# Fitting an antibody to a charged site on a histidine phosphatase family protein

The site on this histidine phosphatase family protein, from a Saprospiraceae bacterium, posed a problem of mixed charge. Arginines lay among aspartates and glutamates across loops and helices, with a few aromatic rings between them, so a side chain that complemented one residue could repel its neighbor.

Target sequence: MVQQKEIFFIRHAKSDWSEPGMRDFERPLNGRGNKDASSIGEFLKSKIKVPYYIYCSSSQRTRETCQHFVKIWNTDSDAINFEDSLYHGSLADFKSSIRSTNDEFHHIVLIAHNPTMDELVRMLTKYAIYDMPTCGVIQTTYRLNSWRDFDFQYLNFVDRYVPKEI

Starting antibody Fv: VH: EVQLQESGPGLVQPSQSLSITCTVSGFSLTTSEIHWVRQSPGKGLEWLGVIYHDGKTYYNAAFISRLSISKDNSKSQVFFKMNSLQTNDTAIYFCVRDEPIFSSLYYWGQGTLVTVSA VL: DVLMTQTPLSLPVSLGDQASISCRSSQTLENSFGDILLEWYLQKPGQSPKLLIYKNSNRASGVPDRFSGSGSGTDFTLKISRVEAADLGVYYCFQSFKGPFTFGGGTKLEIK

Structure prediction before any mutation:
């Protein structure tokens, strides 16, 4: 029996703009961002199934978002990859990461940035949804058996979750 | 091949405005931060400000009243303007691309000398 | 503003000597993941500054292993184990933790 593979695409939580002069790569979450990341982490706990694998952009705000999830889900450090190419990465960069995943992992979590998340949700919903807010989640199912054959055309949109609506 | 090249006026009279264009290649301004740094005999290296990938700016407080940074993503150009120049603004002016993975000022232009003299 | 105080101002050496340059910040430069956002640059005459060390202790690409950065809190050191002629110039420390970003005053490494 072939289990359905799933991918959760997550835009990082709200970043802090109150501290002037910070490099964008080093920009941390603000108070609302930390709250939202925790709330989304708790919400997703029942939806994300072991074994899962996490790809996360290496910027401060994505790492902080991921840290909330890792703590709540009690994620093994071997199941996380912080990738420089996901910092303002394109859909091609997302595809590269996903294709490298061992097929033993049925769930993938990918934490990254706009505008690529907006582009993704528009593509997957045929413009029924235009925007991904901070800490928004796109849940998808993958129709093929192996991650190495991944392309976005083989994803089915399941739902979008946002902090204010959970 | 990441490259940055500054183009400035060379000589400016006191009280006038300085305009420098930084032309970049090998990367996109829509995913990069561009910093401005100057070097003078009196004050060494001074960080002046930054324009973020989304067009927001942050300026060193010492220059904020007279500094403006802008860009044109489609032309791969960043524009530096500083008003009310004085002789102590004589310096080499650099545009510098951030390397986010190293968290550093990694890619420097060659600099352009600006002399403020009557 | 974060003040970066660099000593000495001038460091005369003989080729082959060990050199040590000190940089002190007016506050900690450490982010929540333990990264120390302190950098070292070398500027040779007529050239733009070149990155030597990022995040306090990591050598940039192509930088020889005779260069090492260390320190914690507010006190940081650049060491050169055996000075070569190519190492002569002005060394700057730099912080990118808090805007406005600031440089040290520089240390000129020169022959005795």
């Amino acid at each position: 029996m072939v289990q359905q593979k799933e991918i959760f695409f997550i835009r990082h939580a709200k970043s802090d703009w109150s501290e002037p002069g910070m490099r964008d790569f080093e920009r941390p979450l603000n108070g609302r961002g930390n709250k939202d990341a925790s709330s989304i982490g708790e919400f997703l706990k029942s939806k994300i199934k072991v074994p899962y694998y996490i790809y996360c952009s290496s910027s401060q705000r994505t790492r902080e978002t991921c840290q909330h999830f890792v703590k709540i889900w009690n994620t093994d450090s071997d199941a996380i990859n912080f990738e420089d190419s996901l910092y303002h990465g394109s859909l091609a960069d997302f595809k590269s990461s996903i294709r490298s995943t061992n097929d033993e992992f049925h769930h993938i979590v990918l934490i990254a940035h706009n505008p690529t998340m907006d582009e993704l949700v528009r593509m997957l919903t045929k413009y029924a949804i235009y925007d991904m807010p901070t800490c928004g989640v796109i849940q998808t199912t993958y129709r093929l058996n192996s991650w190495r054959d991944f392309d976005f055309q083989y994803l089915n949109f399941v739902d979008r979750y946002v902090p204010k609506e959970i | 091949e990441v490259q940055l090249q500054e183009s400035g006026p060379g000589l400016v009279q006191p009280s006038q405005s300085l305009s420098i264009t930084c032309t970049v290649s090998g990367f996109s301004l829509t995913t990069s931060e561009i910093h401005w740094v100057r070097q003078s005999p009196g004050k060494g290296l001074e960080w002046l400000g930054v324009i973020y990938h989304d067009g927001k700016t942050y300026y060193n407080a010492a220059f904020i009243s007279r500094l403006s940074i802008s860009k044109d993503n489609s032309k791969s150009q960043v524009f530096f303007k500083m008003n009310s120049l004085q002789t102590n603004d004589t310096a080499i002016y650099f545009c510098v691309r951030d390397e986010p993975i190293f968290s550093s000022l990694y890619y420097w232009g060659q600099g352009t000398l600006v002399t403020v003299s009557a | 503003d974060v003040l970066m105080t660099q000593t000495p101002l001038s460091l005369p050496v003989s080729l082959g000597d060990q050199a040590s340059i000190s940089c002190r910040s007016s506050q900690t430069l450490e982010n929540s993941f333990g990264d120390i956002l302190l950098e070292w640059y070398l500027q040779k005459p007529g050239q733009s500054p070149k990155l030597l060390i990022y995040k306090n202790s990591n050598r940039a690409s192509g930088v020889p292993d005779r260069f090492s950065g260390s320190g914690s809190g507010t006190d940081f050191t650049l060491k050169i184990s055996r000075v070569e002629a190519a190492d002569l110039g002005v060394y700057y420390c730099f912080q990118s933790f808090k805007g406005p970003f600031t440089f040290g005053g520089g240390t000129k490494l020169e022959i005795k």

Residues are numbered sequentially along each chain, not by an antibody convention. All structures and binding effects described here were predicted by computation, and none was measured. Each round was compared with the baseline, the best design up to that point.

## Round 1: Heavy-chain I101R with light-chain L37M and E39R

Heavy-chain Ile101, in CDR-H3, rested against target Phe25 and Asp84. In light-chain CDR-L1, Leu37 touched target Glu26, while Glu39 had no consistent contact. The three mutations were predicted to be harmful and were dropped. No reliable binding geometry emerged, and the loss could not be assigned to any one of them.

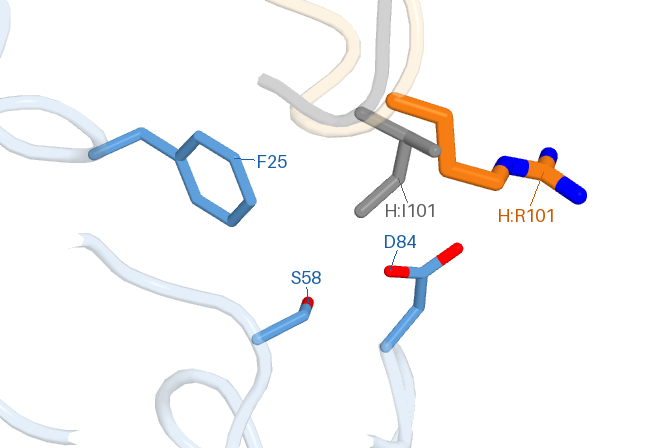
Heavy-chain I101R is shown with the old side chain in gray, the new one in orange, and target Phe25, Ser58 and Asp84 in blue. These views use one predicted model apiece and draw its polar contacts as dashes; the text counts only contacts that most of the models share.

## Round 2: Heavy-chain Y58L, P100L and L105K

Heavy-chain Tyr58, in CDR-H2, lay against target Pro20 and Gly21. In CDR-H3, Pro100 met target Phe25 and Tyr87, and Leu105 grazed target Arg23. This combination was expected to reduce affinity sharply and was rejected. Its contacts were uncertain, although removing proline may have loosened the loop, and lysine may have repelled the target arginine.

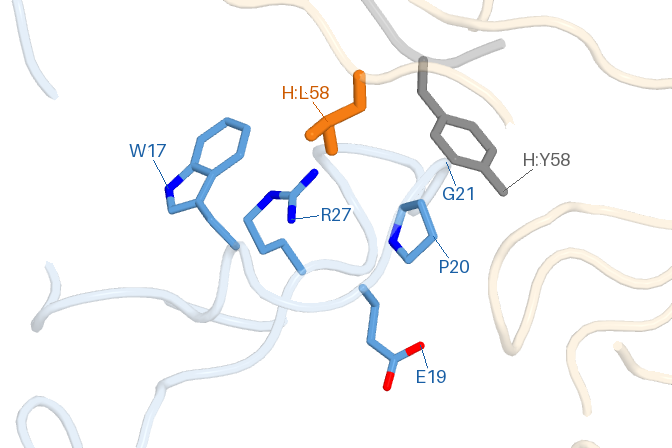
Heavy-chain Y58L appears with target Trp17, Glu19, Pro20, Gly21 and Arg27.

## Round 3: Heavy-chain Y58F

This mutation removed only the hydroxyl from the ring covering target Pro20 and Gly21. It underperformed in silico, so tyrosine stayed. The variant could not be placed with confidence, and the original packing contacts did not explain the loss.

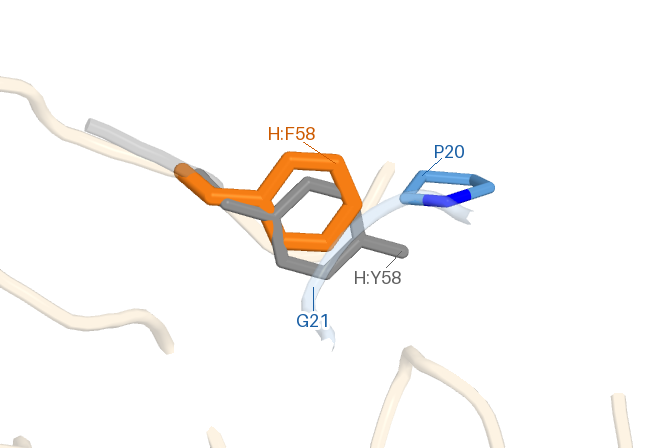
Heavy-chain Y58F is drawn beside target Pro20 and Gly21.

## Round 4: Heavy-chain S103D

Heavy-chain Ser103, in CDR-H3, made a backbone hydrogen bond to target Arg23 and another hydrogen bond to target Glu26. Aspartate was predicted to be harmless but no better, leaving the baseline unchanged.

The new residue kept the backbone bond, formed a salt bridge with target Arg23 and touched target Phe25, while heavy-chain Tyr52 gained contact with target Asp24. However, the added carboxylate sat near target Glu26, so repulsion plausibly offset attraction.

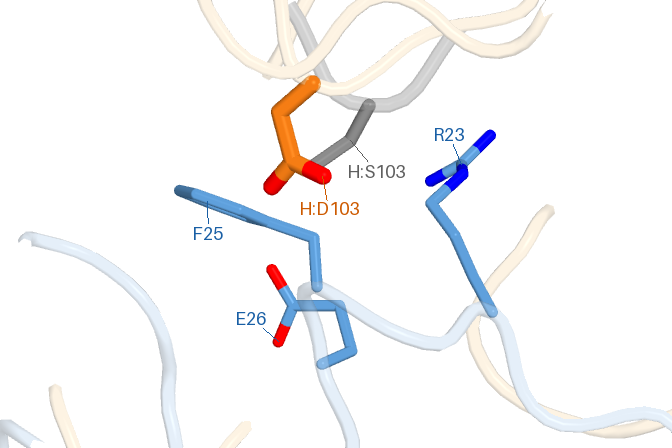
Heavy-chain S103D is shown with target Arg23, Phe25 and Glu26.

## Round 5: Heavy-chain D54L and D98F

Heavy-chain Asp54, in CDR-H2, had no stable target partner, whereas Asp98, in CDR-H3, formed a salt bridge with target Arg23. Making both hydrophobic was expected to hurt badly, and both aspartates were retained. No dependable complex was obtained. Loss of the salt bridge was a likely cause, though D98F was not tested alone.

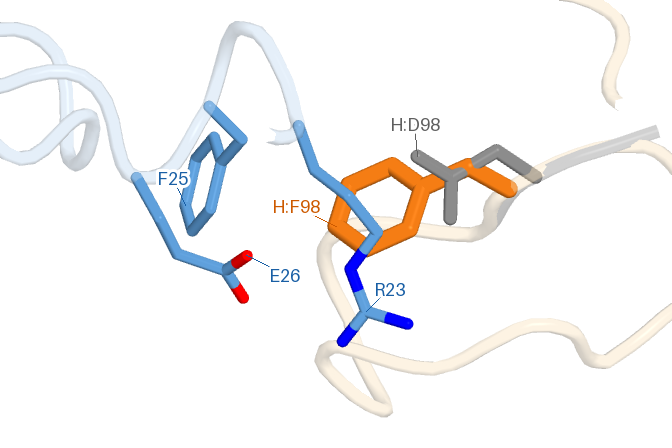
Heavy-chain D98F appears with target Arg23, Phe25 and Glu26.

## Round 6: Heavy-chain L105E

Glutamate replaced the CDR-H3 leucine that brushed target Arg23. Predicted affinity hardly changed, and the mutation was not adopted. The glutamate found no lasting target partner, which probably explained why its charge brought no benefit. Nearby, heavy-chain Ile101 gained contact with target Tyr87, while heavy-chain Ser103 lost its hydrogen bond to target Glu26.

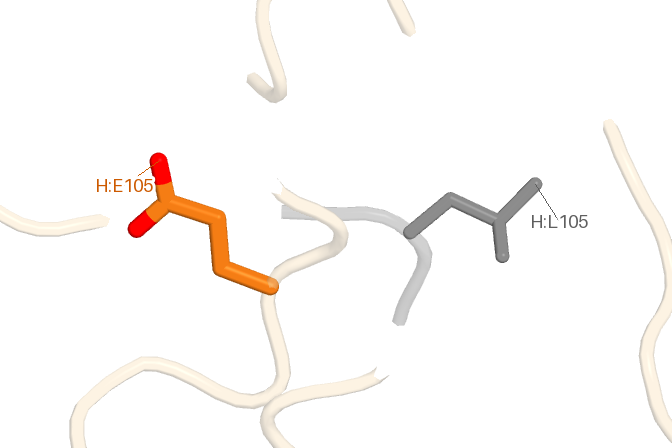
Heavy-chain L105E is shown with the old binder overlaid on the new pose and no target residue near enough to draw.

## Round 7: Heavy-chain S103T

This mutation added a methyl group to the serine that bonded to target Arg23 and Glu26. It was expected neither to help nor to hurt, so serine remained.

Threonine kept only the backbone bond to target Arg23. Heavy-chain Pro100 and Ser104 gained contacts with that arginine, and heavy-chain Ile101 reached target Tyr87. Meanwhile, target His88 and Phe25 lost their packing with heavy-chain His53 and Pro100, respectively. The gains and losses apparently balanced.

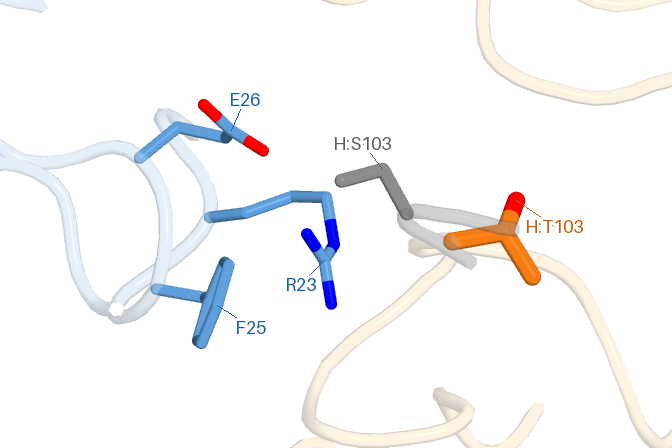
Heavy-chain S103T is drawn with target Arg23, Phe25 and Glu26.

## Round 8: Light-chain F33H and S96W

Light-chain Phe33, in CDR-L1, lay across the helical target residues Gln60, Arg63, Glu64 and Gln67. Light-chain Ser96, in CDR-L3, touched target Arg23. The pair was expected to reduce affinity and was discarded. Without a trustworthy pose, two explanations stayed open: polar histidine may have covered the helix less well, or bulky tryptophan may have crowded the arginine.

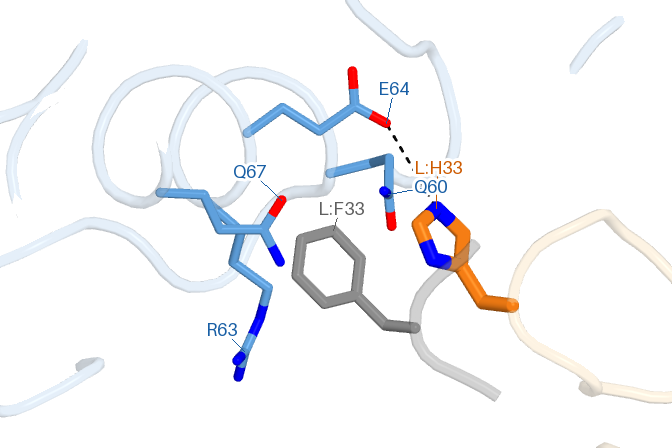
Light-chain F33H appears beside target Gln60, Arg63, Glu64 and Gln67.

## Round 9: Heavy-chain L105T with light-chain F97M

Both original residues made only glancing contacts, heavy-chain Leu105 with target Arg23 and light-chain Phe97, in CDR-L3, with target Met22. The variant underperformed severely in silico and was set aside. Its binding mode was unresolved, and such slight contacts could not explain the loss. One or both residues may have supported the antibody's own loops.

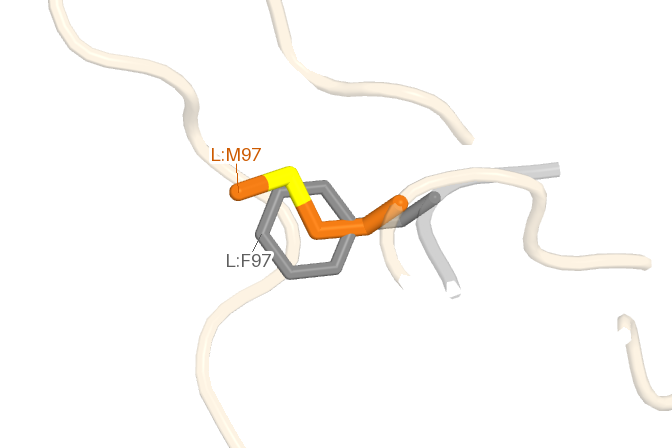
Light-chain F97M is shown with no target residue close enough to include.

## Round 10: Light-chain E39D

Light-chain Glu39, which had no persistent target contact, was shortened by one methylene with its charge preserved. The change was predicted to be harmful, and glutamate stayed. No clear pose was available to show why. The longer side chain may have helped to organize the binding loops.

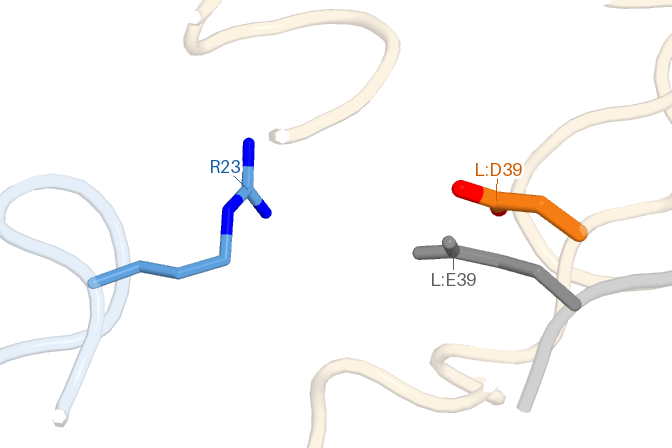
Light-chain E39D is drawn with target Arg23.

## Round 11: Heavy-chain I101G

This mutation deleted the branched side chain resting on target Phe25 and Asp84. It was expected to enhance affinity and became the baseline.

Glycine only skimmed target Arg23, Phe25 and Asp84. Heavy-chain Ser104 settled against target Arg23, while heavy-chain Ser103 lost its bond to target Glu26. Glycine may have let CDR-H3 relax around the arginine, or relieved an awkward fit between a hydrophobic group and the target aspartate.

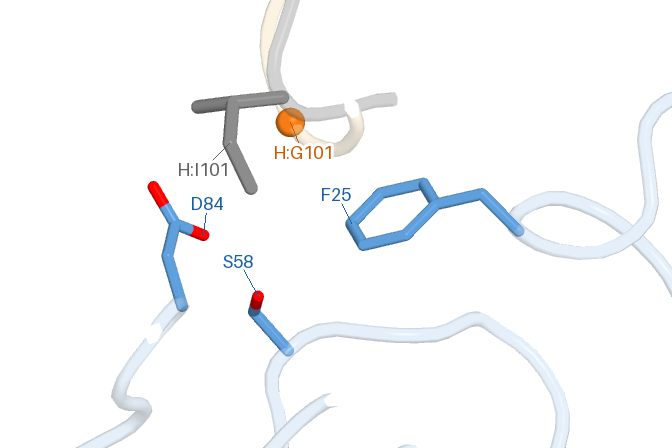
Heavy-chain I101G appears with target Phe25, Ser58 and Asp84.

## Round 12: Heavy-chain Y58R with light-chain D35E

Heavy-chain Tyr58 covered target Pro20 and Gly21. Light-chain Asp35, in CDR-L1, formed a salt bridge with target Arg63 but lay near the like charge of target Glu26. Together the mutations outperformed the baseline in silico, and both were carried forward.

Heavy-chain Arg58 hydrogen-bonded to the backbone of target Trp17 and lay against that residue and Gly21. Heavy-chain Glu33, Trp47 and Tyr52 gained packing with target Asp24, Gly21 and Trp17, respectively. Light-chain Glu35 kept both the salt bridge and the repulsion, while light-chain Asn31 lost its bond to target Glu26. Broader contact with the target loop may have supplied the gain, but neither mutation was isolated.

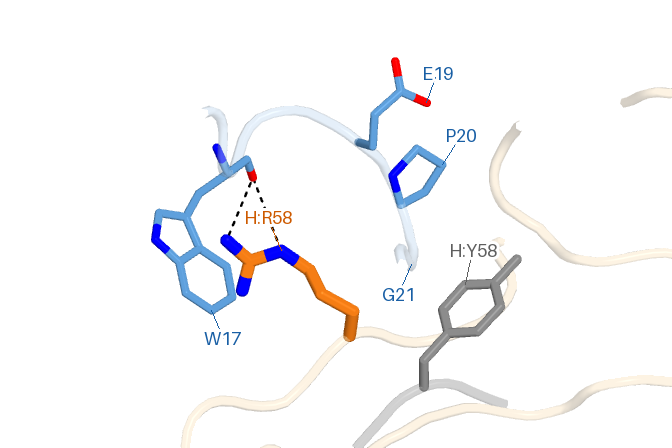
Heavy-chain Y58R is shown beside target Trp17, Glu19, Pro20 and Gly21.

## Round 13: Heavy-chain T31N, R58F and S104P

In this baseline, heavy-chain Thr31, in CDR-H1, grazed target His88, and heavy-chain Arg58 engaged target Trp17 and Gly21. Heavy-chain Ser104, in CDR-H3, now touched target Arg23 only lightly. The three mutations were predicted to be helpful together and formed the new baseline.

Heavy-chain Asn31 had no regular partner, Phe58 covered target Pro20 and Gly21, and heavy-chain Pro104 pressed against target Arg23. The previous round's added packing disappeared, but heavy-chain Tyr52 bonded to the backbone of target Pro20, and light-chain Asn31 regained its bond to target Glu26.

Proline may have stiffened CDR-H3 in a useful shape. Because phenylalanine at heavy-chain position 58 had underperformed tyrosine in round 3, it either suited these new surroundings or was offset by its companions.

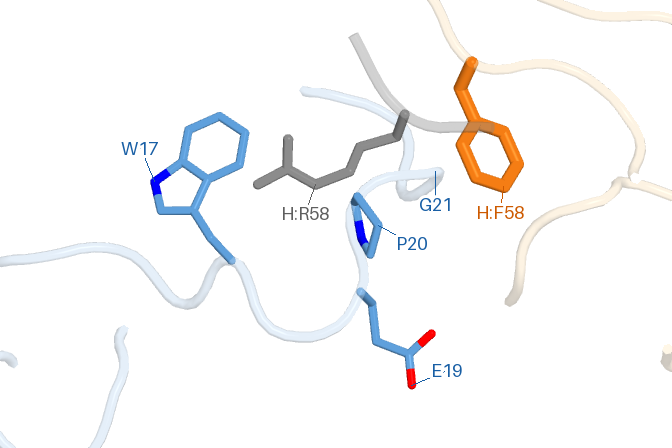
Heavy-chain R58F is drawn with target Trp17, Glu19, Pro20 and Gly21.

## Round 14: Heavy-chain G101Y with light-chain E35D and F97S

Heavy-chain Gly101 skimmed target Arg23, Phe25 and Asp84. Light-chain Glu35 paired with target Arg63 near Glu26, and light-chain Phe97 brushed target Met22. This set was expected to hurt greatly and was rejected.

Heavy-chain Tyr101 lay against target Phe25 and Asp84. Light-chain Asp35 kept the salt bridge without the nearby repulsion, and light-chain Ser97 made no consistent contact. Light-chain Lys98 gained a salt bridge with target Glu19, but heavy-chain Tyr52 lost its bond to target Pro20, and a backbone bond to target Arg23 shifted from heavy-chain Glu99 to Pro100. These exchanges did not account for so large a loss. Restored bulk at heavy-chain position 101 or removal of light-chain Phe97 may have been responsible, consistent with rounds 11 and 9.

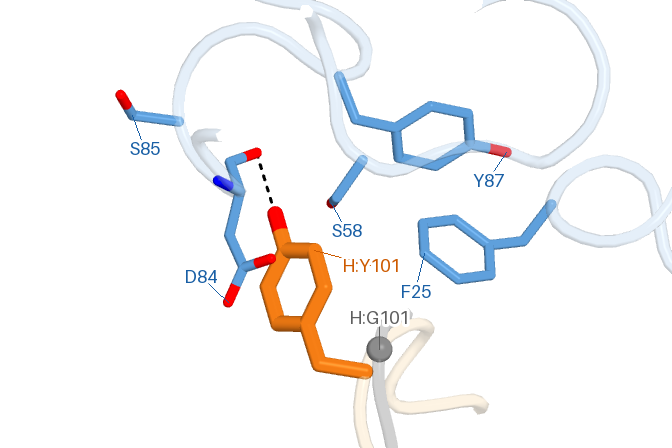
Heavy-chain G101Y appears with target Phe25, Ser58, Asp84, Ser85 and Tyr87.

## The best design and what the target wants

Round 13 gave the best design, which far outperformed the starting antibody in silico and had a confidently predicted interface. It carried heavy-chain T31N, Y58F, I101G and S104P, with light-chain D35E.

Final sequence: VH: EVQLQESGPGLVQPSQSLSITCTVSGFSLTNSEIHWVRQSPGKGLEWLGVIYHDGKTFYNAAFISRLSISKDNSKSQVFFKMNSLQTNDTAIYFCVRDEPGFSPLYYWGQGTLVTVSA VL: DVLMTQTPLSLPVSLGDQASISCRSSQTLENSFGEILLEWYLQKPGQSPKLLIYKNSNRASGVPDRFSGSGSGTDFTLKISRVEAADLGVYYCFQSFKGPFTFGGGTKLEIK

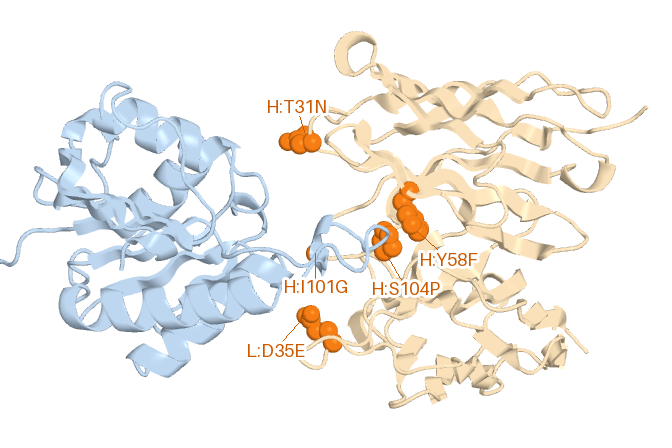
The final complex is shown with the target in pale blue, the binder in pale orange, and side chains that differ from the start as orange spheres.

The predictions favored surrounding target Arg23 with an acid at heavy-chain position 98, a backbone bond from heavy-chain Glu99, and the rings of heavy-chain Pro104 and light-chain Phe101. Heavy-chain Pro100 covered target Phe25 and Tyr87, and glycine was preferred next to that proline. Along the target loop around Pro20, heavy-chain Tyr52 supplied hydrogen bonds, while position 58 accepted an aromatic ring or arginine, depending on context. Against the target helix, the favored light chain offered polar Asn31 and Ser32, aromatic Phe33, and an acid at position 35 for target Arg63.

The predictions argued against shortening light-chain Glu39. With less certainty, because the mutations came in groups, they also disfavored replacing heavy-chain Asp98 or light-chain Phe33 and Phe97, and placing arginine or tyrosine at heavy-chain position 101. Extra acids at heavy-chain positions 103 and 105 offered no expected advantage, suggesting that a new charge here needs both a reachable partner and distance from the target's own acids.